# Fitting a minibinder to a bacterial NUDIX hydrolase

How can a small protein grip a surface where aromatic rings and prolines lie beside long, charged side chains? That is the problem posed by this site on a bacterial NUDIX family NTP pyrophosphohydrolase. All structures and binding outcomes here are computed, and none has been measured in an assay.

Target sequence: MAKKSAGILLFRKNGGQLSVLLVHPGGPFWKNKDAGAWSVPKGEIMEDEDPLERARTEFSEETGQEITGNYIPLAAVTQKGGKKVYCWAVEGNLEASKLSSNTIQIQWPPRSGKMMEIPEVDRWEWFSPEEARIKINPAQVAFIDELEELMNKS

Starting binder, 64 residues: QFFDIDEVMREPFEEMMKEFLEYYRELISSGKISPEGSEEEEKEEFREFLRDFLEQFKKIFFRW

Predicted structure:
């Protein structure tokens, strides 16, 4: 069971105001969950895989877009439950009309024969750092803090 | 539970477990799962359903 993921904290500055892109998990059991449920786009790192390349792949799968630029490594965090998340920050922008997510198939309830197709991500949104700290998984708040520190250093 | 969950997953996990248990009880009451076996056979059948529930839960939440 893999306990490591890699993700991307995409950020932009509009008029000097920092914002970050977060994603929300899809499916009926996440539908009404908001504060603490958002995440950087991320995915499980496979054996012998370059973590940054995994992060870029998962970003593309979960948003439908690719970002080129200078990838800045952030300190890894450990989510409750033991999952370690590596993250890189990159400056860029996304076209909201082109955002899309891959899907997964599940059988729910189990053994029912009922198949559900669930998007891995159902929402994408730009947040200020203040908003992001409320929305993001609590362990990942450290990513927001570190990014803001980096951006405040001229 | 045999896998770790993040605190934000607790409420979704409980909701999924509730739906799973309601479905399992419906199968028993409708006769699609027969209670003809011993108590031990009934417990083992429930364990198999529980394993399948956890597999689907992992698919939905493991990446998060």
């Amino acid at each position: 069971m893999a306990k490591k993921s890699a993700g991307i904290l995409l950020f932009r500055k509009n008029g000097g105001q920092l914002s970050v892109l977060l994603v929300h998990p899809g499916g009926p059991f996440w539908k009404n969950k908001d504060a603490g449920a958002w995440s950087v786009p991320k995915g499980e790192i496979m054996e012998d895989e370059d973590p940054l390349e995994r992060a870029r792949t998962e970003f593309s799968e979960e948003t439908g877009q690719e970002i080129t630029g200078n990838y800045i490594p952030l300190a890894a965090v450990t989510q409750k439950g033991g999952k370690k998340v590596y993250c890189w920050a990159v400056e860029g922008n996304l076209e909201a009309s082109k955002l899309s997510s891959n899907t997964i198939q599940i059988q729910w309830p189990p053994r029912s024969g009922k198949m559900m197709e669930i998007p891995e991500v159902d929402r994408w949104e730009w947040f200020s750092p203040e908003e992001a700290r409320i929305k993001i998984n609590p362990a990942q708040v450290a990513f927001i803090d570190e990014l803001e520190e980096l951006m405040n250093k001229s | 539970q045999f896998f770790d969950i993040d605190e934000v997953m607790r409420e979704p996990f409980e909701e999924m477990m509730k739906e799973f248990l309601e479905y399992y009880r419906e199968l028993i009451s409708s006769g699609k799962i027969s209670p003809e076996g011993s108590e031990e056979e009934e417990k083992e059948e429930f364990r198999e359903f529980l394993r399948d529930f956890l597999e689907q839960f992992k698919k939905i939440f493991f990446r998060w």

Every substitution is in the binder, which meets the target mainly through two helices. Each mutant is built from and compared with the parent, the best design up to that point.

## 1. p.Met16Leu

Met16, in the first helix, rests against target Phe29 and Trp108. Should p.Met16Leu be considered a downgrade from the parent?

Yes, predicted binding is weaker, and the mutant has no reliable bound pose. Leucine is also hydrophobic, but its shorter, branched side chain may fit these rings less well than flexible methionine.

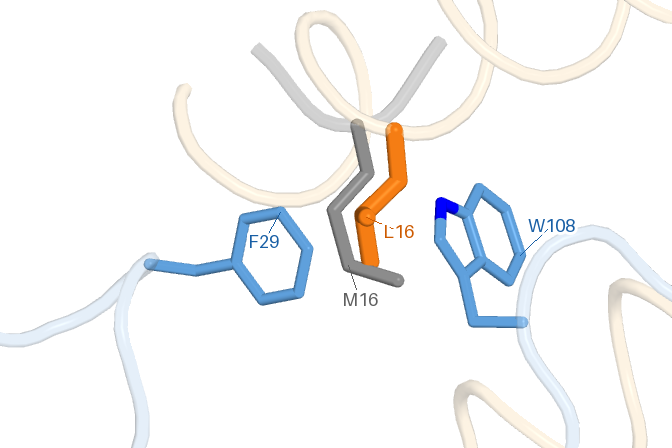
The site of p.Met16Leu with target Phe29 and Trp108, showing the old side chain in gray, the new in orange and target residues in blue. Dashes in these pictures mark polar contacts in a single prediction; the text goes by what most predictions agree on, which may be fewer bonds.

## 2. p.Glu15Lys + p.Tyr23Asp + p.Phe62Lys

In the first helix, Glu15 grazes target Phe29, and Tyr23 lies against target Pro109 and Ser112. Phe62, in the second, hydrogen-bonds through its backbone to target Lys83. Does this mutant have improved binding?

No, predicted binding declines sharply, with no dependable placement. Losing the ring against proline and adding positive charge near target lysines are both plausible causes.

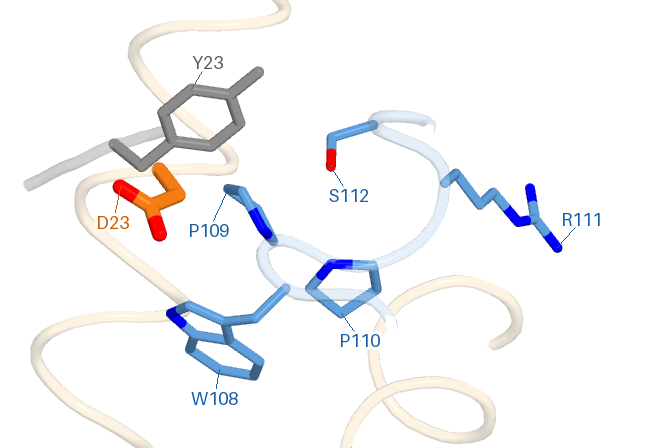
The site of p.Tyr23Asp with target Trp108 through Ser112.

## 3. p.Glu48Trp + p.Phe61Trp

In the second helix, Glu48 forms a salt bridge with target Arg111, and Phe61 touches target Trp30. If the budget covers only mutants that improve binding, does this one qualify?

It doesn't; computed binding goes down, and the pose is uncertain. Either bulky indole might crowd the interface.

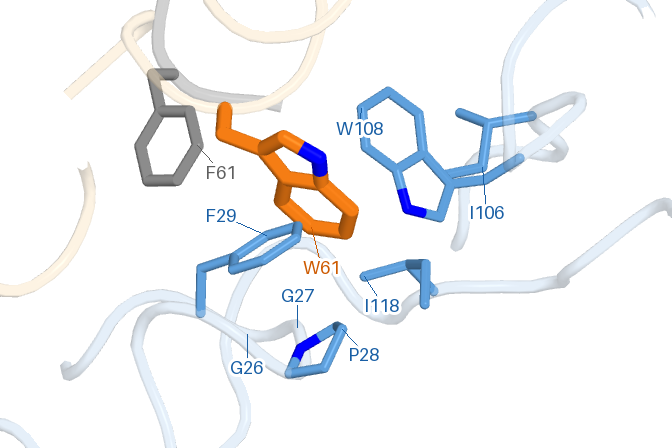
The site of p.Phe61Trp with target residues including Phe29, Ile106 and Trp108.

## 4. p.Glu11Gly + p.Lys59Ile

Glu11, in the first helix, meets target Lys33, while Lys59, in the second, leans on target Ile106. Does this pair improve binding, or is it a liability?

It is a predicted liability, leaving no trustworthy pose. Glycine may loosen the helix and give up an acid near lysine, or branched isoleucine may fit poorly.

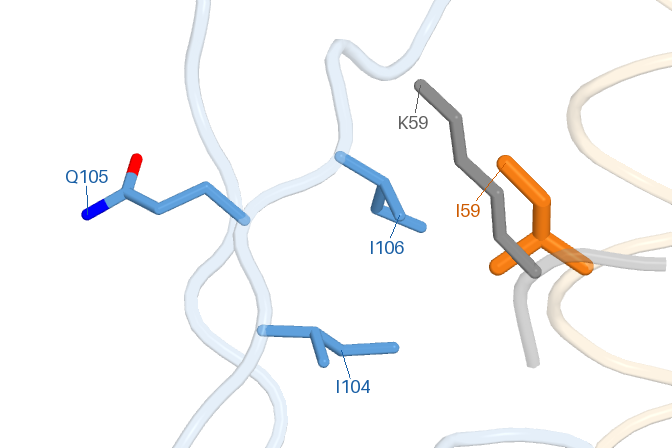
The site of p.Lys59Ile with target Ile104, Gln105 and Ile106.

## 5. p.Phe53Pro + p.Gln56Met

Both second-helix residues contact target Trp108, and Gln56 also touches target Gln107 and hydrogen-bonds to its backbone. Is this mutant expected to increase affinity?

No; a large decrease is expected, with no convincing complex. Proline probably disrupts the helix, and methionine cannot replace the amide's hydrogen bond. Their shares of the loss are unknown.

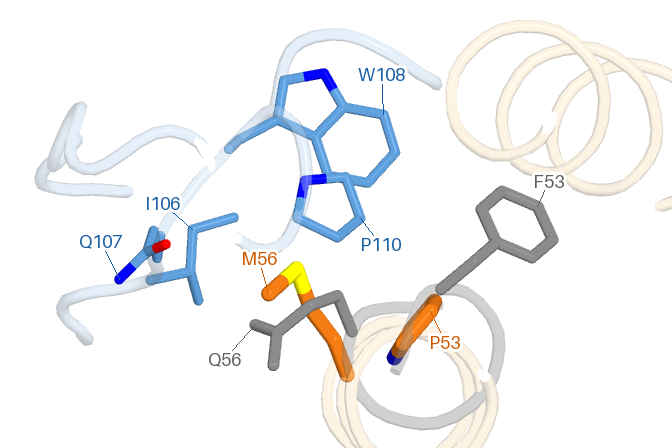
The sites of p.Phe53Pro + p.Gln56Met with target Ile106, Gln107, Trp108 and Pro110.

## 6. p.Asp52Trp

Asp52, in the second helix, lies against target Arg111 and forms a salt bridge with it. How does p.Asp52Trp alter the interaction?

The modelled interaction is greatly diminished, and the binder finds no settled position. Tryptophan can stack on arginine, but this spot apparently needs the negative charge, the small size, or both.

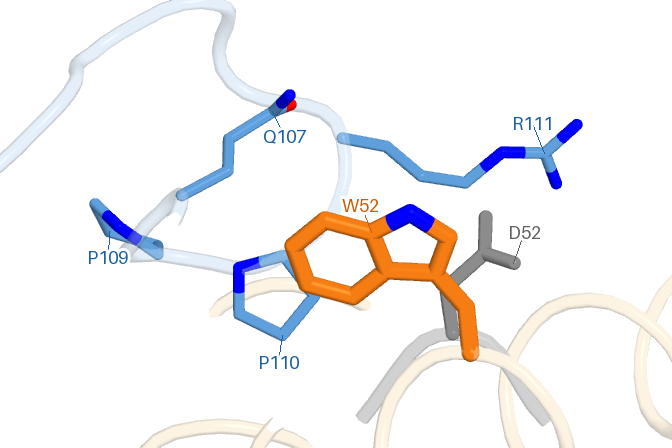
The site of p.Asp52Trp with target Gln107, Pro109, Pro110 and Arg111.

## 7. p.Phe49Tyr + p.Phe62Gly

Phe49, in the second helix, contacts target Arg111, and the backbone of Phe62 bonds to target Lys83. Is this mutant a downgrade?

No, it is a predicted upgrade and becomes the parent. Tyr49 and Gly62 preserve both contacts. Binder Asp6 now reaches target Lys80 and binder Arg63 pairs with target Glu62, although binder Val8 leaves target Trp30. Glycine may let the tail settle, or tyrosine may suit the arginine better; neither is tested alone.

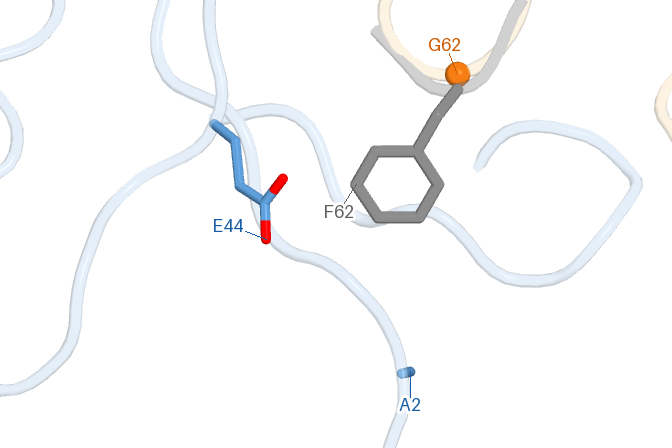
The site of p.Phe62Gly with target Ala2 and Glu44.

## 8. p.Arg63Asn

Near the end of the second helix, Arg63 forms salt bridges with target Glu58, Glu62 and Glu120, and backbone hydrogen bonds with target Lys42 and Lys83. Does p.Arg63Asn bind better than the parent?

No, predicted binding is on a par, so the parent stays. Asn63 retains only the backbone bond to Lys42. The salt bridges seem to contribute little overall, perhaps because pairing charges means stripping water from them.

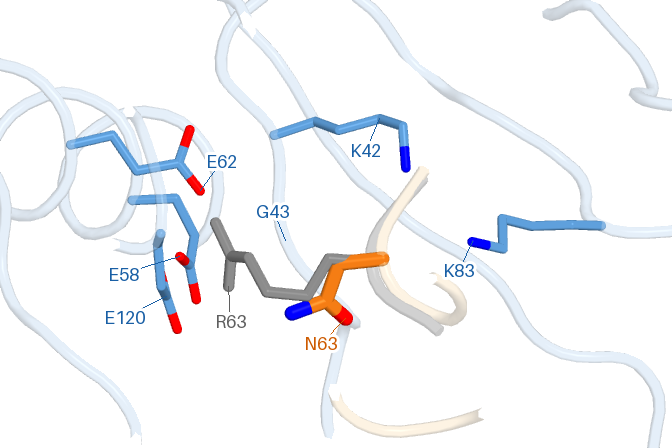
The site of p.Arg63Asn with target residues including Lys42, Glu58, Glu62, Lys83 and Glu120.

## 9. p.Tyr49Asp + p.Phe61Ser

Tyr49 rests on target Arg111, and Phe61 on target Phe29 and Trp30. With room only for improvements, does this mutant qualify?

It doesn't; computed binding falls steeply, and no reliable pose emerges. Aspartate could in principle pair with arginine, but removing both rings probably costs too much packing, at the interface or within the binder.

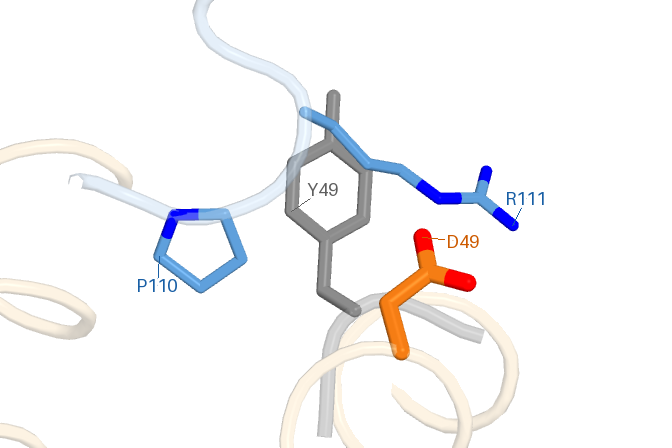
The site of p.Tyr49Asp, laid onto the parent's pose, with target Pro110 and Arg111.

## 10. p.Glu48Ile + p.Arg51Tyr + p.Arg63Tyr

Along the second helix, Glu48 pairs with target Arg111, Arg51 has no steady partner on the target, and Arg63 pairs with the target's glutamate cluster. Is this combination an improvement or a liability?

It improves predicted binding and becomes the parent. Ile48 lies against Arg111, while Tyr51 stays unengaged. Tyr63 nestles among target Val23, Lys42, Glu120 and Val121, keeps the backbone bonds, and hydrogen-bonds to target Glu62 and the Lys42 backbone. A ring with a polar tip plausibly suits this mixed pocket, though credit cannot be assigned to one substitution.

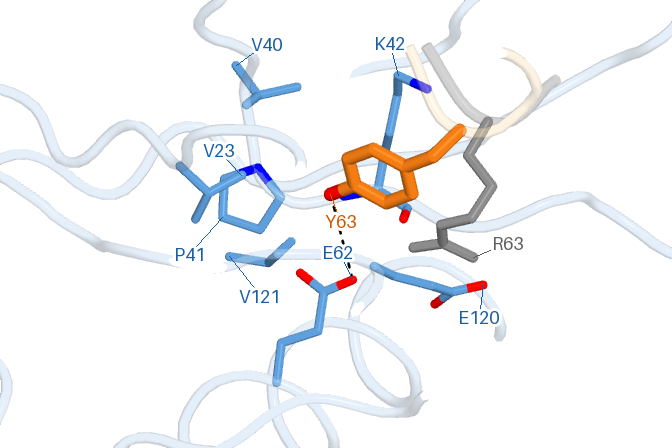
The site of p.Arg63Tyr with target residues including Val23, Lys42, Glu62, Glu120 and Val121.

## 11. p.Asp6Met

Asp6, in the loop before the first helix, touches target Lys80. Is p.Asp6Met expected to raise affinity?

No; a decrease is expected. Met6 makes no steady contact, and despite some gains elsewhere, binder Val8 and Met9 lose packing. Aspartate may help through its charge or by capping the start of the helix.

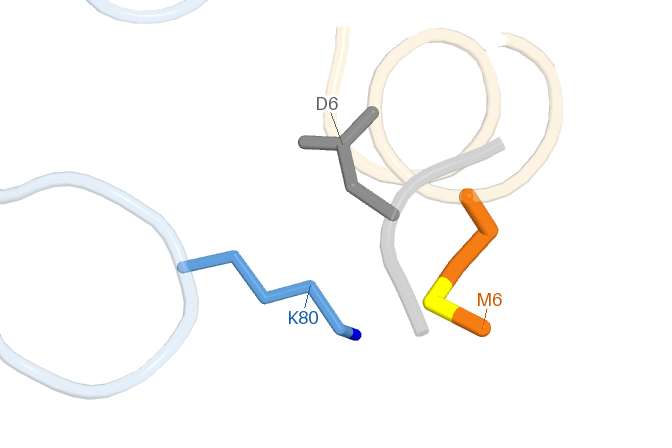
The site of p.Asp6Met with target Lys80.

## 12. p.Val8Arg + p.Lys59Glu

Val8, early in the first helix, sits among target Trp30, Lys33, Gly36 and Pro138. Lys59 lies along target Ile106. How does this pair alter the interaction?

The predicted interaction is much diminished. Arg8 hydrogen-bonds to the Gly36 backbone but loses Trp30 and Lys33, while Glu59 only brushes target Ile104 and Ile106. A new hydrogen bond apparently cannot repay the nonpolar contact lost at the two positions.

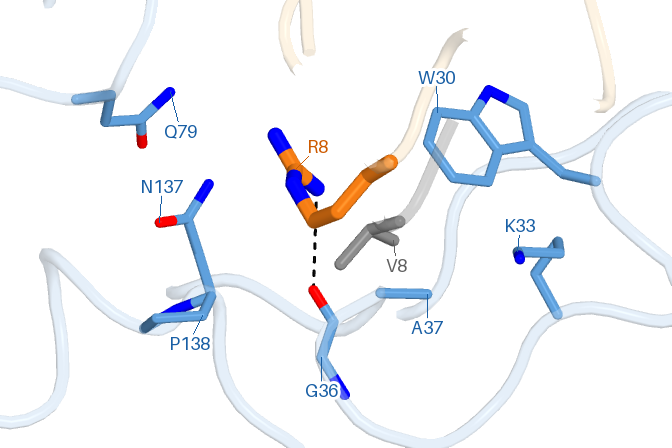
The site of p.Val8Arg with target residues including Trp30, Lys33, Gly36 and Pro138.

## 13. p.Asp6Arg + p.Tyr23Trp

Asp6 contacts target Lys80, and Tyr23 covers target Pro109 and Ser112. Should this mutant count as a downgrade?

Yes, a large one in the prediction. Trp23 keeps both partners and adds a hydrogen bond to the backbone of target Pro110, but Arg6 has no steady partner. Since methionine at 6 also fares poorly, losing aspartate is a reasonable suspect. Tryptophan may contribute too, as neighboring binder Phe20 loses target Trp108.

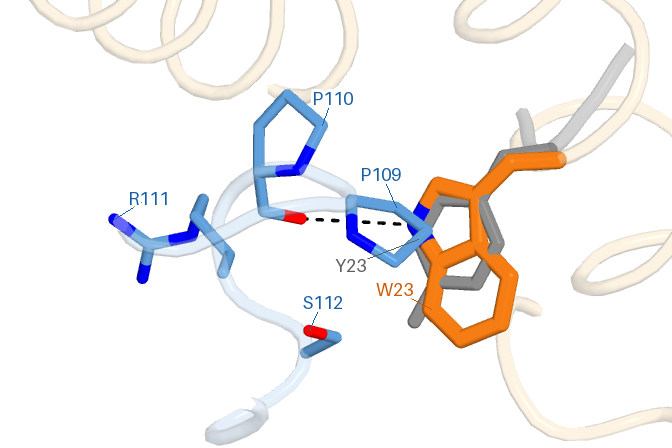
The site of p.Tyr23Trp with target Pro109 through Ser112.

## 14. p.Pro12Thr + p.Glu19Tyr + p.Asp52Glu

In the first helix, Pro12 meets target Phe29 and Lys33, while Glu19 touches Phe29 and hydrogen-bonds to target Trp108. Asp52 pairs with target Arg111. Has binding improved over the parent?

No, modelled binding declines markedly, with no credible pose. Tyrosine may disturb the bond to Trp108, glutamate may overreach the arginine, or threonine may be too polar. The causes cannot be separated.

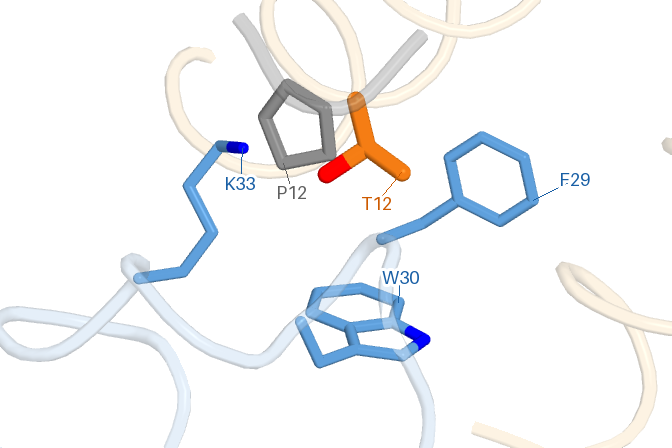
The site of p.Pro12Thr with target Phe29, Trp30 and Lys33.

## 15. p.Pro12Val

Pro12 sits within the first helix, against target Phe29 and Lys33. If only better binders make the cut, does p.Pro12Val qualify?

It qualifies; predicted binding goes up, and this mutant becomes the parent. Val12 keeps both partners and adds target Trp30, while binder Glu15 gains a salt bridge with Lys33. A few other contacts shift. Valine probably helps by filling a nonpolar corner and restoring the backbone NH that proline lacks.

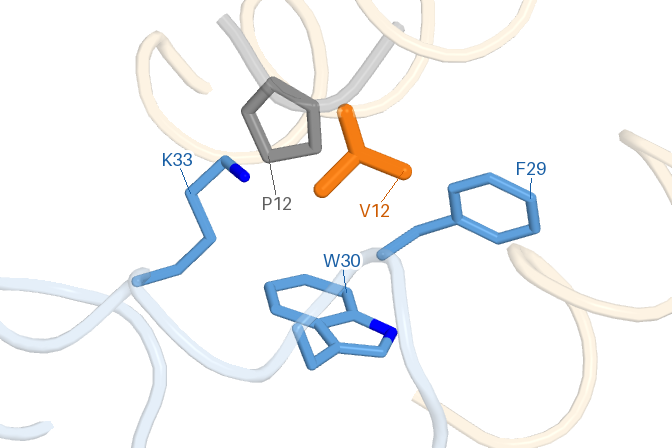
The site of p.Pro12Val with target Phe29, Trp30 and Lys33.

## 16. p.Ile60Val

Ile60, late in the second helix, contacts target Trp30 and Ile106. Is p.Ile60Val a benefit or a liability?

Neither; it is predicted to be about neutral, and the parent stays. Val60 keeps both partners, reaches target Phe29 and makes a backbone hydrogen bond to Trp30. Small adjustments seem to compensate for the missing carbon.

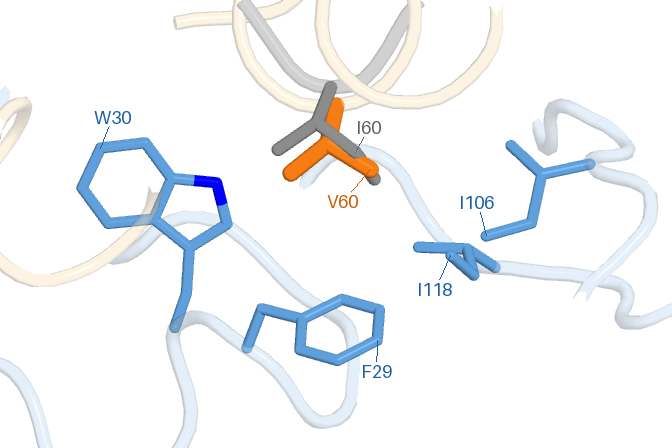
The site of p.Ile60Val with target Phe29, Trp30, Ile106 and Ile118.

## 17. p.Phe53Met + p.Trp64Asn

Phe53 rests on target Trp108 and Pro110. The terminal Trp64 lies among target Pro25, Trp30, Ala37 and Asn137, hydrogen-bonding to the Ala37 backbone and, through its own backbone, to target Lys42. Is an increase in affinity expected?

No; a large decrease is expected, and the pose becomes unreliable. Asparagine probably leaves the indole's pocket largely empty, though losing the ring at 53 may also matter.

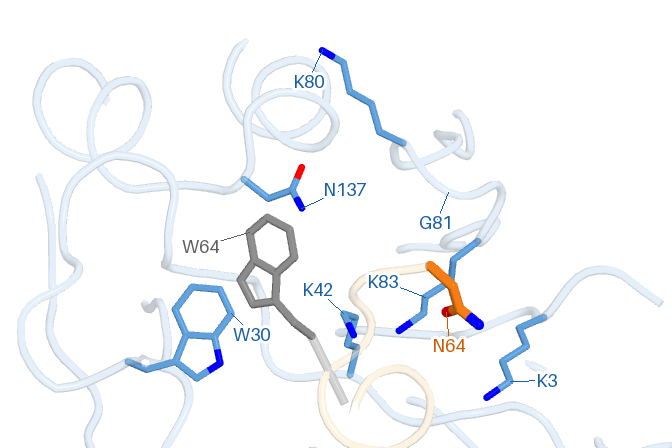
The site of p.Trp64Asn, laid onto the parent's pose, with target residues including Trp30, Lys42, Lys83 and Asn137.

## What the predictions favor

The best design is mutant 15, which carries p.Pro12Val + p.Glu48Ile + p.Phe49Tyr + p.Arg51Tyr + p.Phe62Gly + p.Arg63Tyr. It has a confidently modelled interface and is predicted to bind far better than the starting binder.

Final sequence: QFFDIDEVMREVFEEMMKEFLEYYRELISSGKISPEGSEEEEKEEFRIYLYDFLEQFKKIFGYW

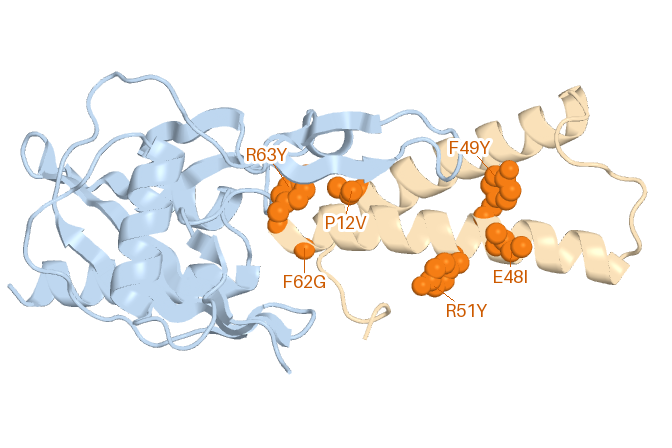
The final complex, with the target pale blue, the binder pale orange and side chains that differ from the start as orange spheres.

Around target Phe29, Trp30 and Ile106, the predictions favor fitted nonpolar side chains: valine at binder positions 8 and 12, methionine at 9 and 16, and isoleucine or valine at 60. Binder Glu15 pairs with target Lys33 alongside this patch.

The target loop from Trp108 to Ser112 takes rings at binder positions 20, 23, 49 and 53, with hydrogen bonds from binder Glu19 to Trp108 and binder Gln56 to the adjoining Gln107 backbone. Target Arg111 is met by binder Asp52, whereas the acid at 48 appears dispensable.

At the binder's tail, the favored arrangement is Gly62, Tyr63 and the enclosed Trp64. In the final model Tyr63 has shifted toward target Trp30, Ile104 and Ile118, so its exact seat is uncertain.

The predictions argue most directly against replacing binder Asp6 with methionine, Met16 with leucine or Asp52 with tryptophan. Combined substitutions also warn against proline within a helix, charge at 8, and small polar residues in place of interface rings. Overall, they favor close packing supported by a few well-placed polar groups.